Interviewer: The target is the HVO-0163 N-terminal HTH domain-containing protein from Pyrobaculum.

Target sequence: MTGASILHYLRTCPGPHFRELVRELSLPVGTAQYWVTKLLQTREIYVVDLAQRPRYFPSGLDEVTAAAIYVVREARLRPSVVRQLATYVSREALRRAVAYPCVQRDLVDVFMELFWQL

Starting minibinder: MLDKFAEFLLEEMEKHPDFTYEEAKKTLEIFLDLIIILGPSEEEKEKYREKFKKIVKILREKHKEIKENN

Folding the sequences together gives this model.
Amino acid sequence: MTGASILHYLRTCPGPHFRELVRELSLPVGTAQYWVTKLLQTREIYVVDLAQRPRYFPSGLDEVTAAAIYVVREARLRPSVVRQLATYVSREALRRAVAYPCVQRDLVDVFMELFWQL
Amino acid sequence: MLDKFAEFLLEEMEKHPDFTYEEAKKTLEIFLDLIIILGPSEEEKEKYREKFKKIVKILREKHKEIKENN
């Protein structure tokens, strides 16, 4: 069922914006809008109004882990910047974040920087 | 929080000529988004957005200063 598929995707790849969600699940826009609205109404997901556009997270995901996932997903940045950003989330949250499938692509350098000093 | 991170960005721009204004601004946007995800009130979010705008101006002026000295 479409709603369950959206919720499952958000639980495995938290923090997509709406267009990303539509693309990754190959959904009609109207169908995706309906089910995202239903999941928001039932509080099975939440939305955060970020700098460019809203991003969606599964309910139950703590804010520190959500922030860590966002940082690692967006962190095609130089190592000193990634290290500085990482000081604002816990090391445990970063460890959880890099285990998400959506984070693993193109992230070897980020992973090495986050865990090098362990 | 934003002020301390802005100081870090200004230092990076000084140390690394290849660390551009556009990269610094994008990094600041990511940091603002991190703060917003951490769950501040709507009033605090607006305060952070206003401070972000002020810091962006400072980053732009730093970029101009670096270019003039090259």

Designer: The structures and every shift in binding described here are computed, and none has been checked by measurement.

Interviewer: The first step is L38M, in the binder's second helix. What happens?

Designer: It is predicted to be harmless, with no gain either. Methionine rests against the target's V64 and A67 just as leucine does, although the binder's L34 loses touch with the target's Y88. One flexible hydrophobic side chain seems able to stand in for another here. The starting design remains the running best.

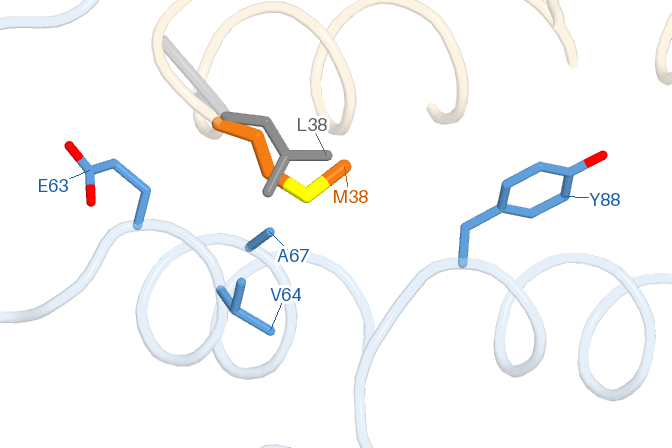
L38M is shown with target residues E63, V64, A67 and Y88, with the old side chain in gray, the new one in orange and the target's residues in blue. These views use one predicted model apiece and draw its polar contacts as dashes; the text counts only contacts that most of the models share.

Interviewer: What about F8N, in the first helix?

Designer: It underperforms badly in silico. The phenylalanine lies against the target's V81 and Q84, and with asparagine the binder cannot be placed reliably. A small polar amide is probably a poor substitute for a broad ring covering a valine.

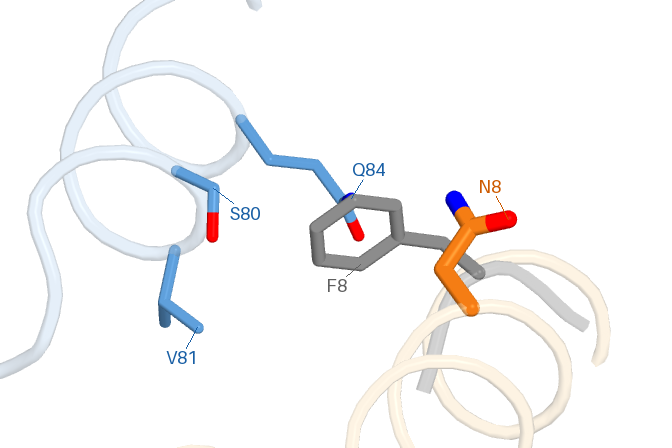
F8N is shown with target residues S80, V81 and Q84.

Interviewer: How does F19K do, in the loop after that helix?

Designer: Predicted binding is much weaker. F19 sits against the target's R78 and V81, while the lysine variant has no dependable pose. The change removes a ring and brings a positive charge near an arginine, and either could be responsible.

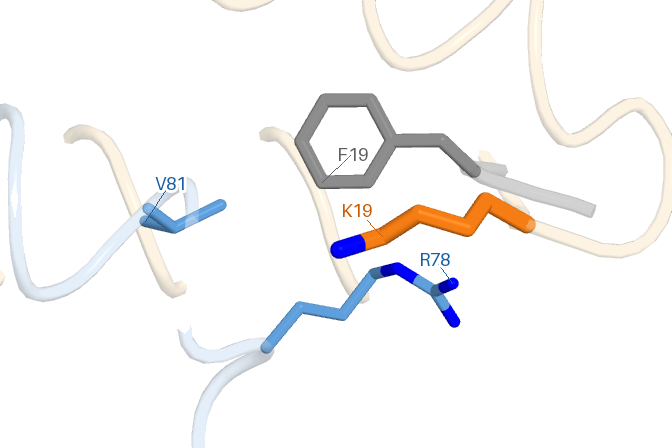
F19K is shown with target residues R78 and V81.

Interviewer: And E12K, back in the first helix?

Designer: That is predicted to be very harmful. The glutamate makes a hydrogen bond with the target's S80. Lysine reverses the charge and cannot accept a hydrogen bond, which may be why no convincing arrangement of the complex emerges.

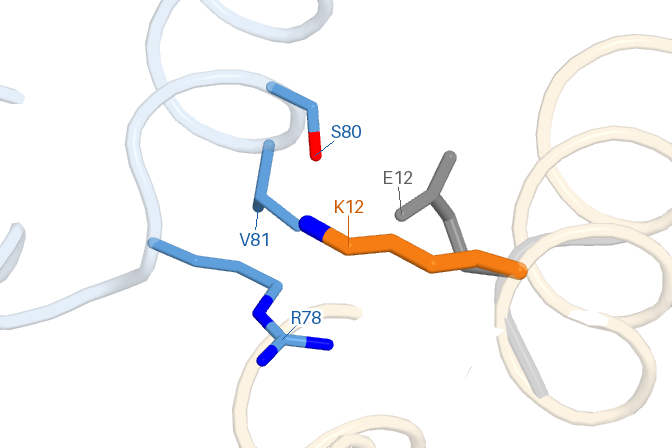
E12K, laid onto the earlier design's pose, is shown with target residues R78, S80 and V81.

Interviewer: What does F8K do?

Designer: It underperforms the running best in silico, and its position on the target is uncertain. Lysine has a stretch of hydrocarbon, but that apparently cannot replace the flat face that phenylalanine offers the target's V81 and Q84.

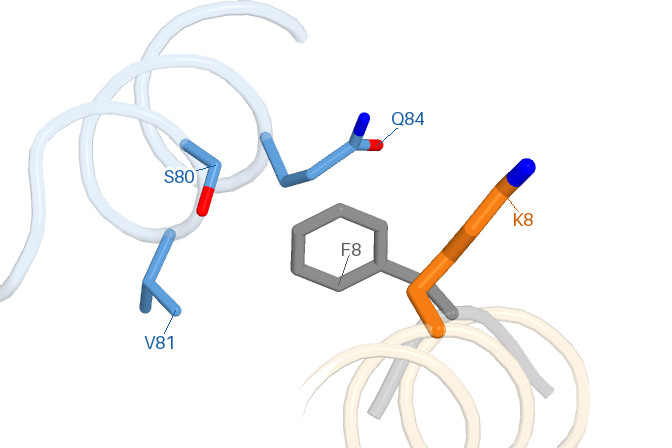
F8K is shown with target residues S80, V81 and Q84.

Interviewer: Next comes E12V.

Designer: Predicted binding is far weaker, again without a trustworthy pose. Valine cannot keep the hydrogen bond to the target's S80, and it suits a helix less well than glutamate. Since it is uncharged, the trouble at this position seems to go beyond adding a positive charge.

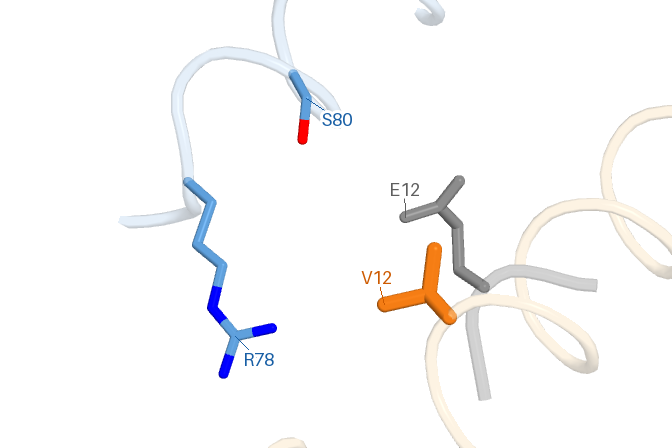
E12V is shown with target residues R78 and S80.

Interviewer: How about E23A, in the second helix?

Designer: The change is predicted to be harmful. E23 only grazes the target's R78, and alanine makes no lasting contact at all. So slight a contact hardly explains the result, though opposite charges can attract without touching closely.

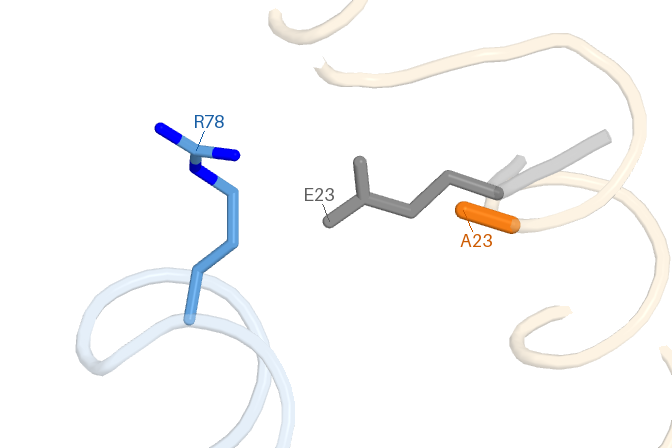
E23A is shown with target residue R78.

Interviewer: Further along that helix, what is the result of D33T?

Designer: Predicted binding is weaker. D33 nestles against the target's L50, A51 and Y70, forming hydrogen bonds with Y70 and the backbone of A51. The threonine variant cannot be placed with confidence. Its hydroxyl probably cannot reproduce the bonds of a carboxylate, so being polar may not be enough here.

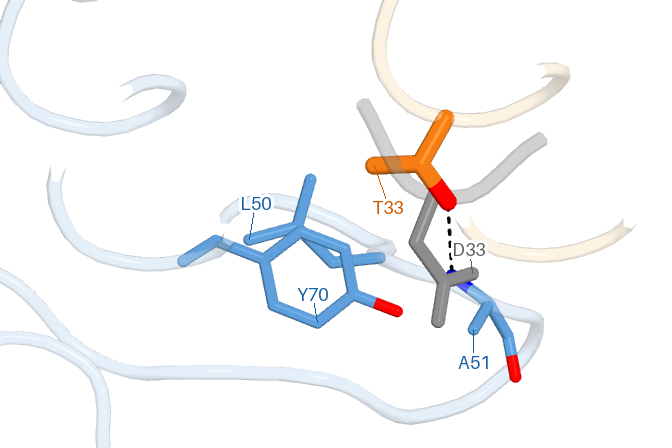
D33T is shown with target residues L50, A51 and Y70.

Interviewer: What happens with E12R?

Designer: It underperforms by a wide margin in silico, with no settled pose. Arginine is long and polar, but it donates hydrogen bonds where glutamate accepts them. Taken with lysine and valine, this suggests that the carboxylate facing the target's S80 is what matters.

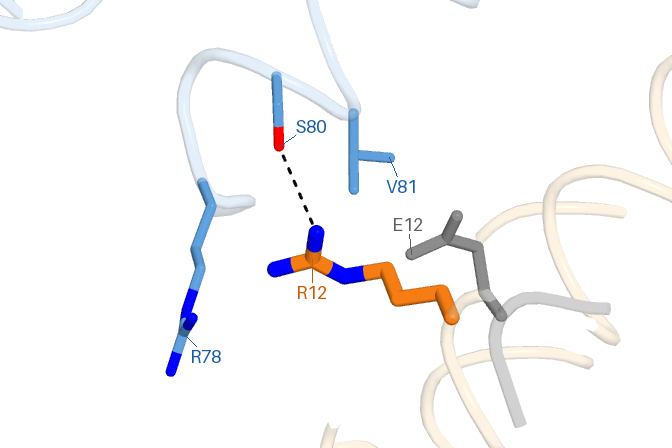
E12R is shown with target residues R78, S80 and V81.

Interviewer: And F8D?

Designer: It is predicted to be harmful, and the binder's placement is again unclear. Neutral, positive and negative polar replacements all fall short, which points to the loss of the ring against the target's V81 and Q84. The contacts don't explain why asparagine fares worst.

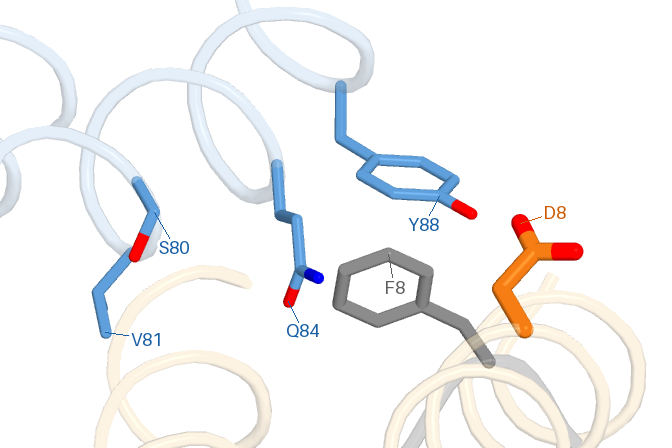
F8D is shown with target residues S80, V81, Q84 and Y88.

Interviewer: In the loop, what does D18Y do?

Designer: Predicted binding is essentially unchanged. D18 forms a salt bridge with the target's R78, which tyrosine merely brushes, and the binder's L34 slips away from the target's Y88. The salt bridge seems dispensable, perhaps because surrounding water reduces its value. The change is not kept.

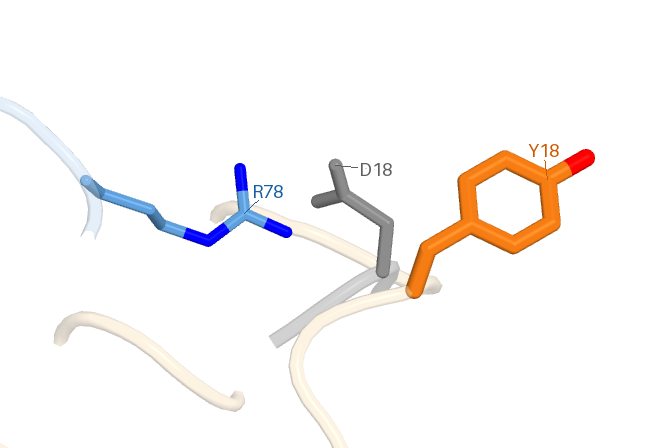
D18Y is shown with target residue R78.

Interviewer: How does I37F fare, in the second helix?

Designer: It underperforms in silico. I37 fits among the target's L50, F57, A66, A67 and Y70. Phenylalanine keeps those neighbours and also reaches V48, while the binder's L34 picks up the target's V89. The added contacts don't account for a decline, but the ring may fit this pocket less comfortably.

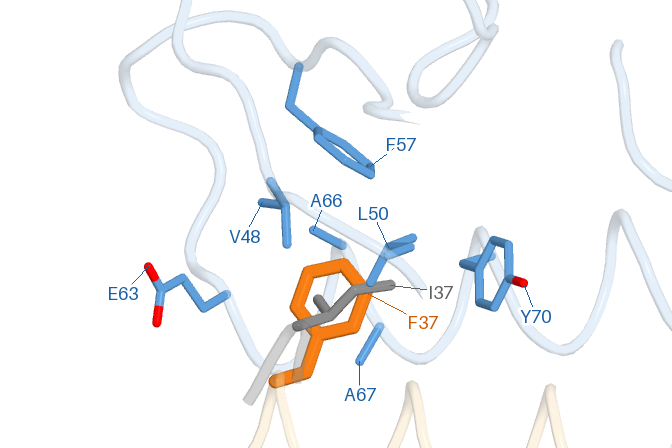
I37F is shown with target residues V48, L50, F57, E63, A66, A67 and Y70.

Interviewer: What about D18F?

Designer: It is predicted to be harmless, and is not kept. Like tyrosine, phenylalanine trades the salt bridge for a glancing touch on the target's R78. The binder's D33 gains a hydrogen bond to the backbone of the target's Q52, while the binder's F19 loses the target's V81. Position 18 again looks tolerant.

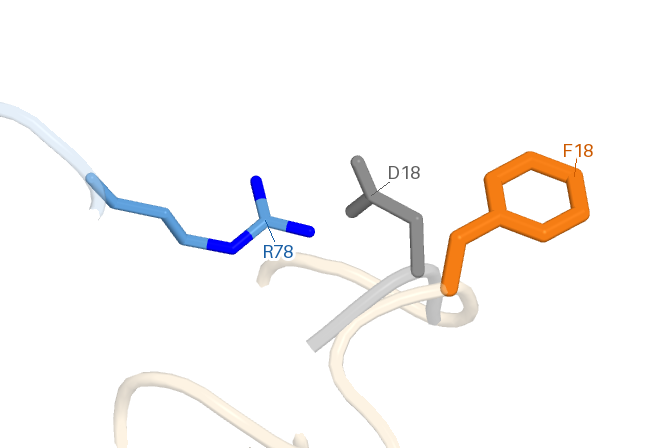
D18F is shown with target residue R78.

Interviewer: And I37N?

Designer: Predicted binding is weaker, and no reliable pose is found. Asparagine would put a polar amide into the largely hydrophobic pocket around the target's L50 and F57. Together with the phenylalanine result, this suggests that the pocket selects for both nonpolar character and shape.

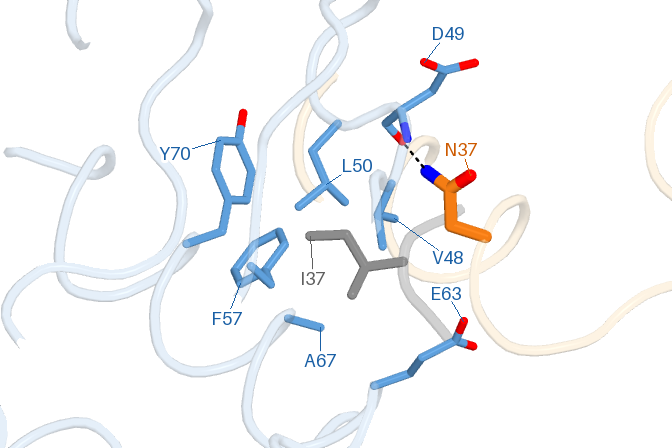
I37N is shown with target residues V48, D49, L50, F57, E63, A67 and Y70.

Interviewer: What comes of F19Y?

Designer: It outperforms the starting design in silico and becomes the running best. Tyrosine stays against the target's R78 but loses V81, and the binder's L34 gains the target's V89. Unlike lysine, it preserves an aromatic face, which suits an arginine neighbour. No new hydrogen bond appears for the hydroxyl, so the source of the gain is unclear.

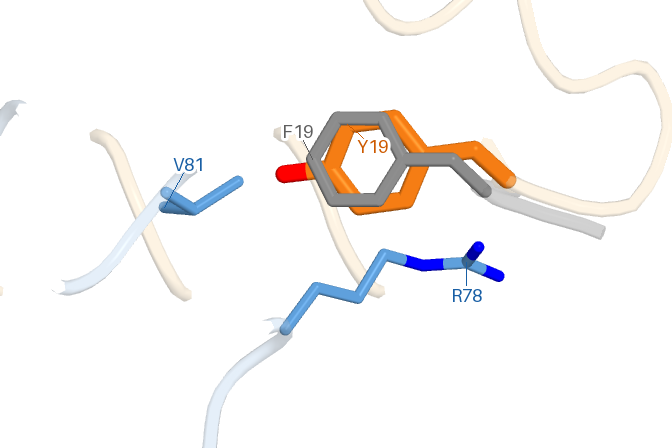
F19Y is shown with target residues R78 and V81.

Interviewer: With Y19 in place, how does E29N do in the second helix?

Designer: It is predicted to be harmful, so E29 stays. In the running best, the glutamate leans on the target's A51, whereas the shorter asparagine only skims A51 and Q52. Lost reach may be the cause, or asparagine's lower tendency to form a helix.

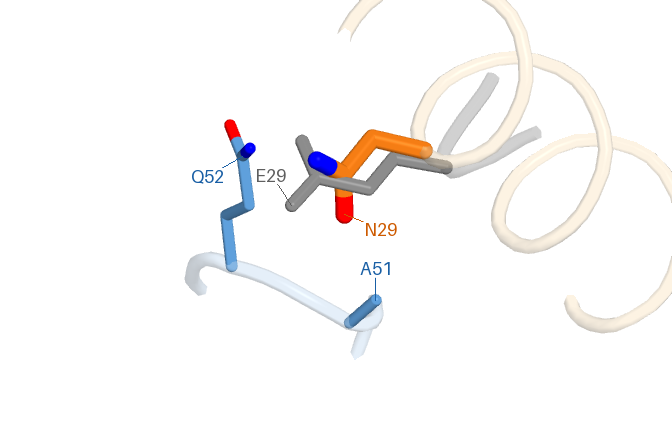
E29N is shown with target residues A51 and Q52.

Interviewer: What about L34F, in the same helix?

Designer: Predicted binding is much stronger, and this becomes the running best. Leucine touches the target's V71, Y88 and V89, and phenylalanine holds these while extending to A67. Elsewhere, the binder's F5 meets the target's Y88 and the binder's T27 meets the target's L77. The larger ring probably fills spare hydrophobic space and seats the binder more snugly.

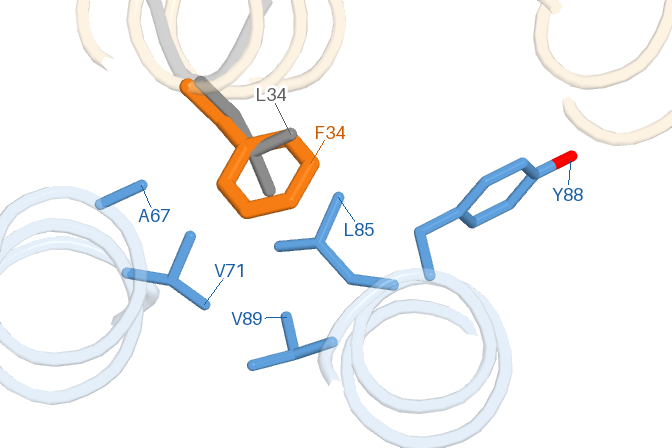
L34F is shown with target residues A67, V71, L85, Y88 and V89.

Interviewer: On top of Y19 and F34, what does T27S do?

Designer: It is predicted to be helpful and is carried forward. Threonine touches the target's L77 and V81, and serine keeps only L77. The binder's F8, L9 and I30 gain contacts with the target's S80, V81 and A75, respectively. Meanwhile the binder's F5 loses the target's Y88, and the binder's E23 loses a salt bridge it makes with the target's R78 in the preceding design. Removing a methyl group may let the neighbouring side chains settle closer.

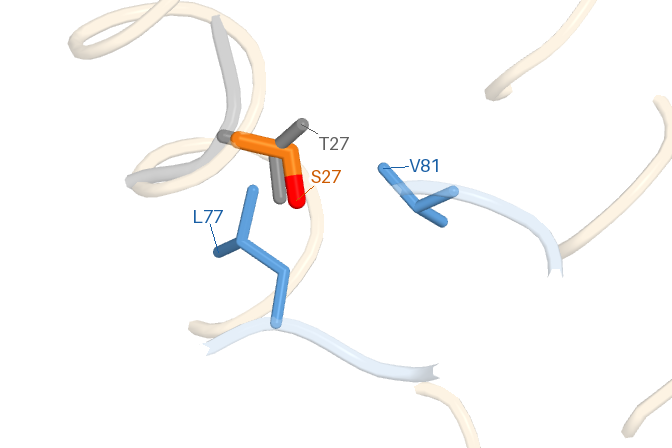
T27S is shown with target residues L77 and V81.

Interviewer: Which design comes out best overall?

Designer: The one combining F19Y, L34F and T27S. It far outperforms the start in silico, and its interface is predicted with confidence.

Final sequence: MLDKFAEFLLEEMEKHPDYTYEEAKKSLEIFLDFIIILGPSEEEKEKYREKFKKIVKILREKHKEIKENN

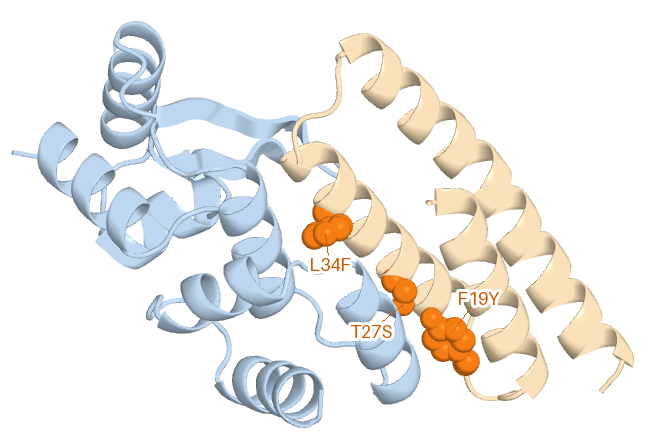
The whole final complex is shown with the target in pale blue, the binder in pale orange and the side chains that differ from the start as orange spheres.

Interviewer: So what does this target want from a binder?

Designer: The predictions favor a hydrophobic face on the binder's second helix, fitted to each pocket. Position 34 benefits from phenylalanine against the target's A67, V71, Y88 and V89. Position 37 prefers isoleucine to either a ring or an amide in the pocket by the target's L50 and F57, while position 38 accepts leucine or methionine. At position 27, the smaller serine is favored over threonine. The binder's F5, I30, F31 and I36 also make hydrophobic contacts, though none is varied here.

Around the target's R78 and V81, the predictions favor aromatic rings, with phenylalanine at binder position 8 and tyrosine at 19. They also favor keeping the binder's hydrogen-bonding carboxylates, E12 for the target's S80 and D33 for its Y70 and A51 backbone, along with the peripheral E23 and E29. The binder's D18, despite its salt bridge, appears replaceable.

The changes to avoid, by these predictions, are small polar or charged side chains at binder positions 8 and 37, lysine at 19, and the loss of the carboxylate at 12 or 33. Extra contacts alone do not ensure stronger predicted binding, as a side chain also has to suit the space it enters.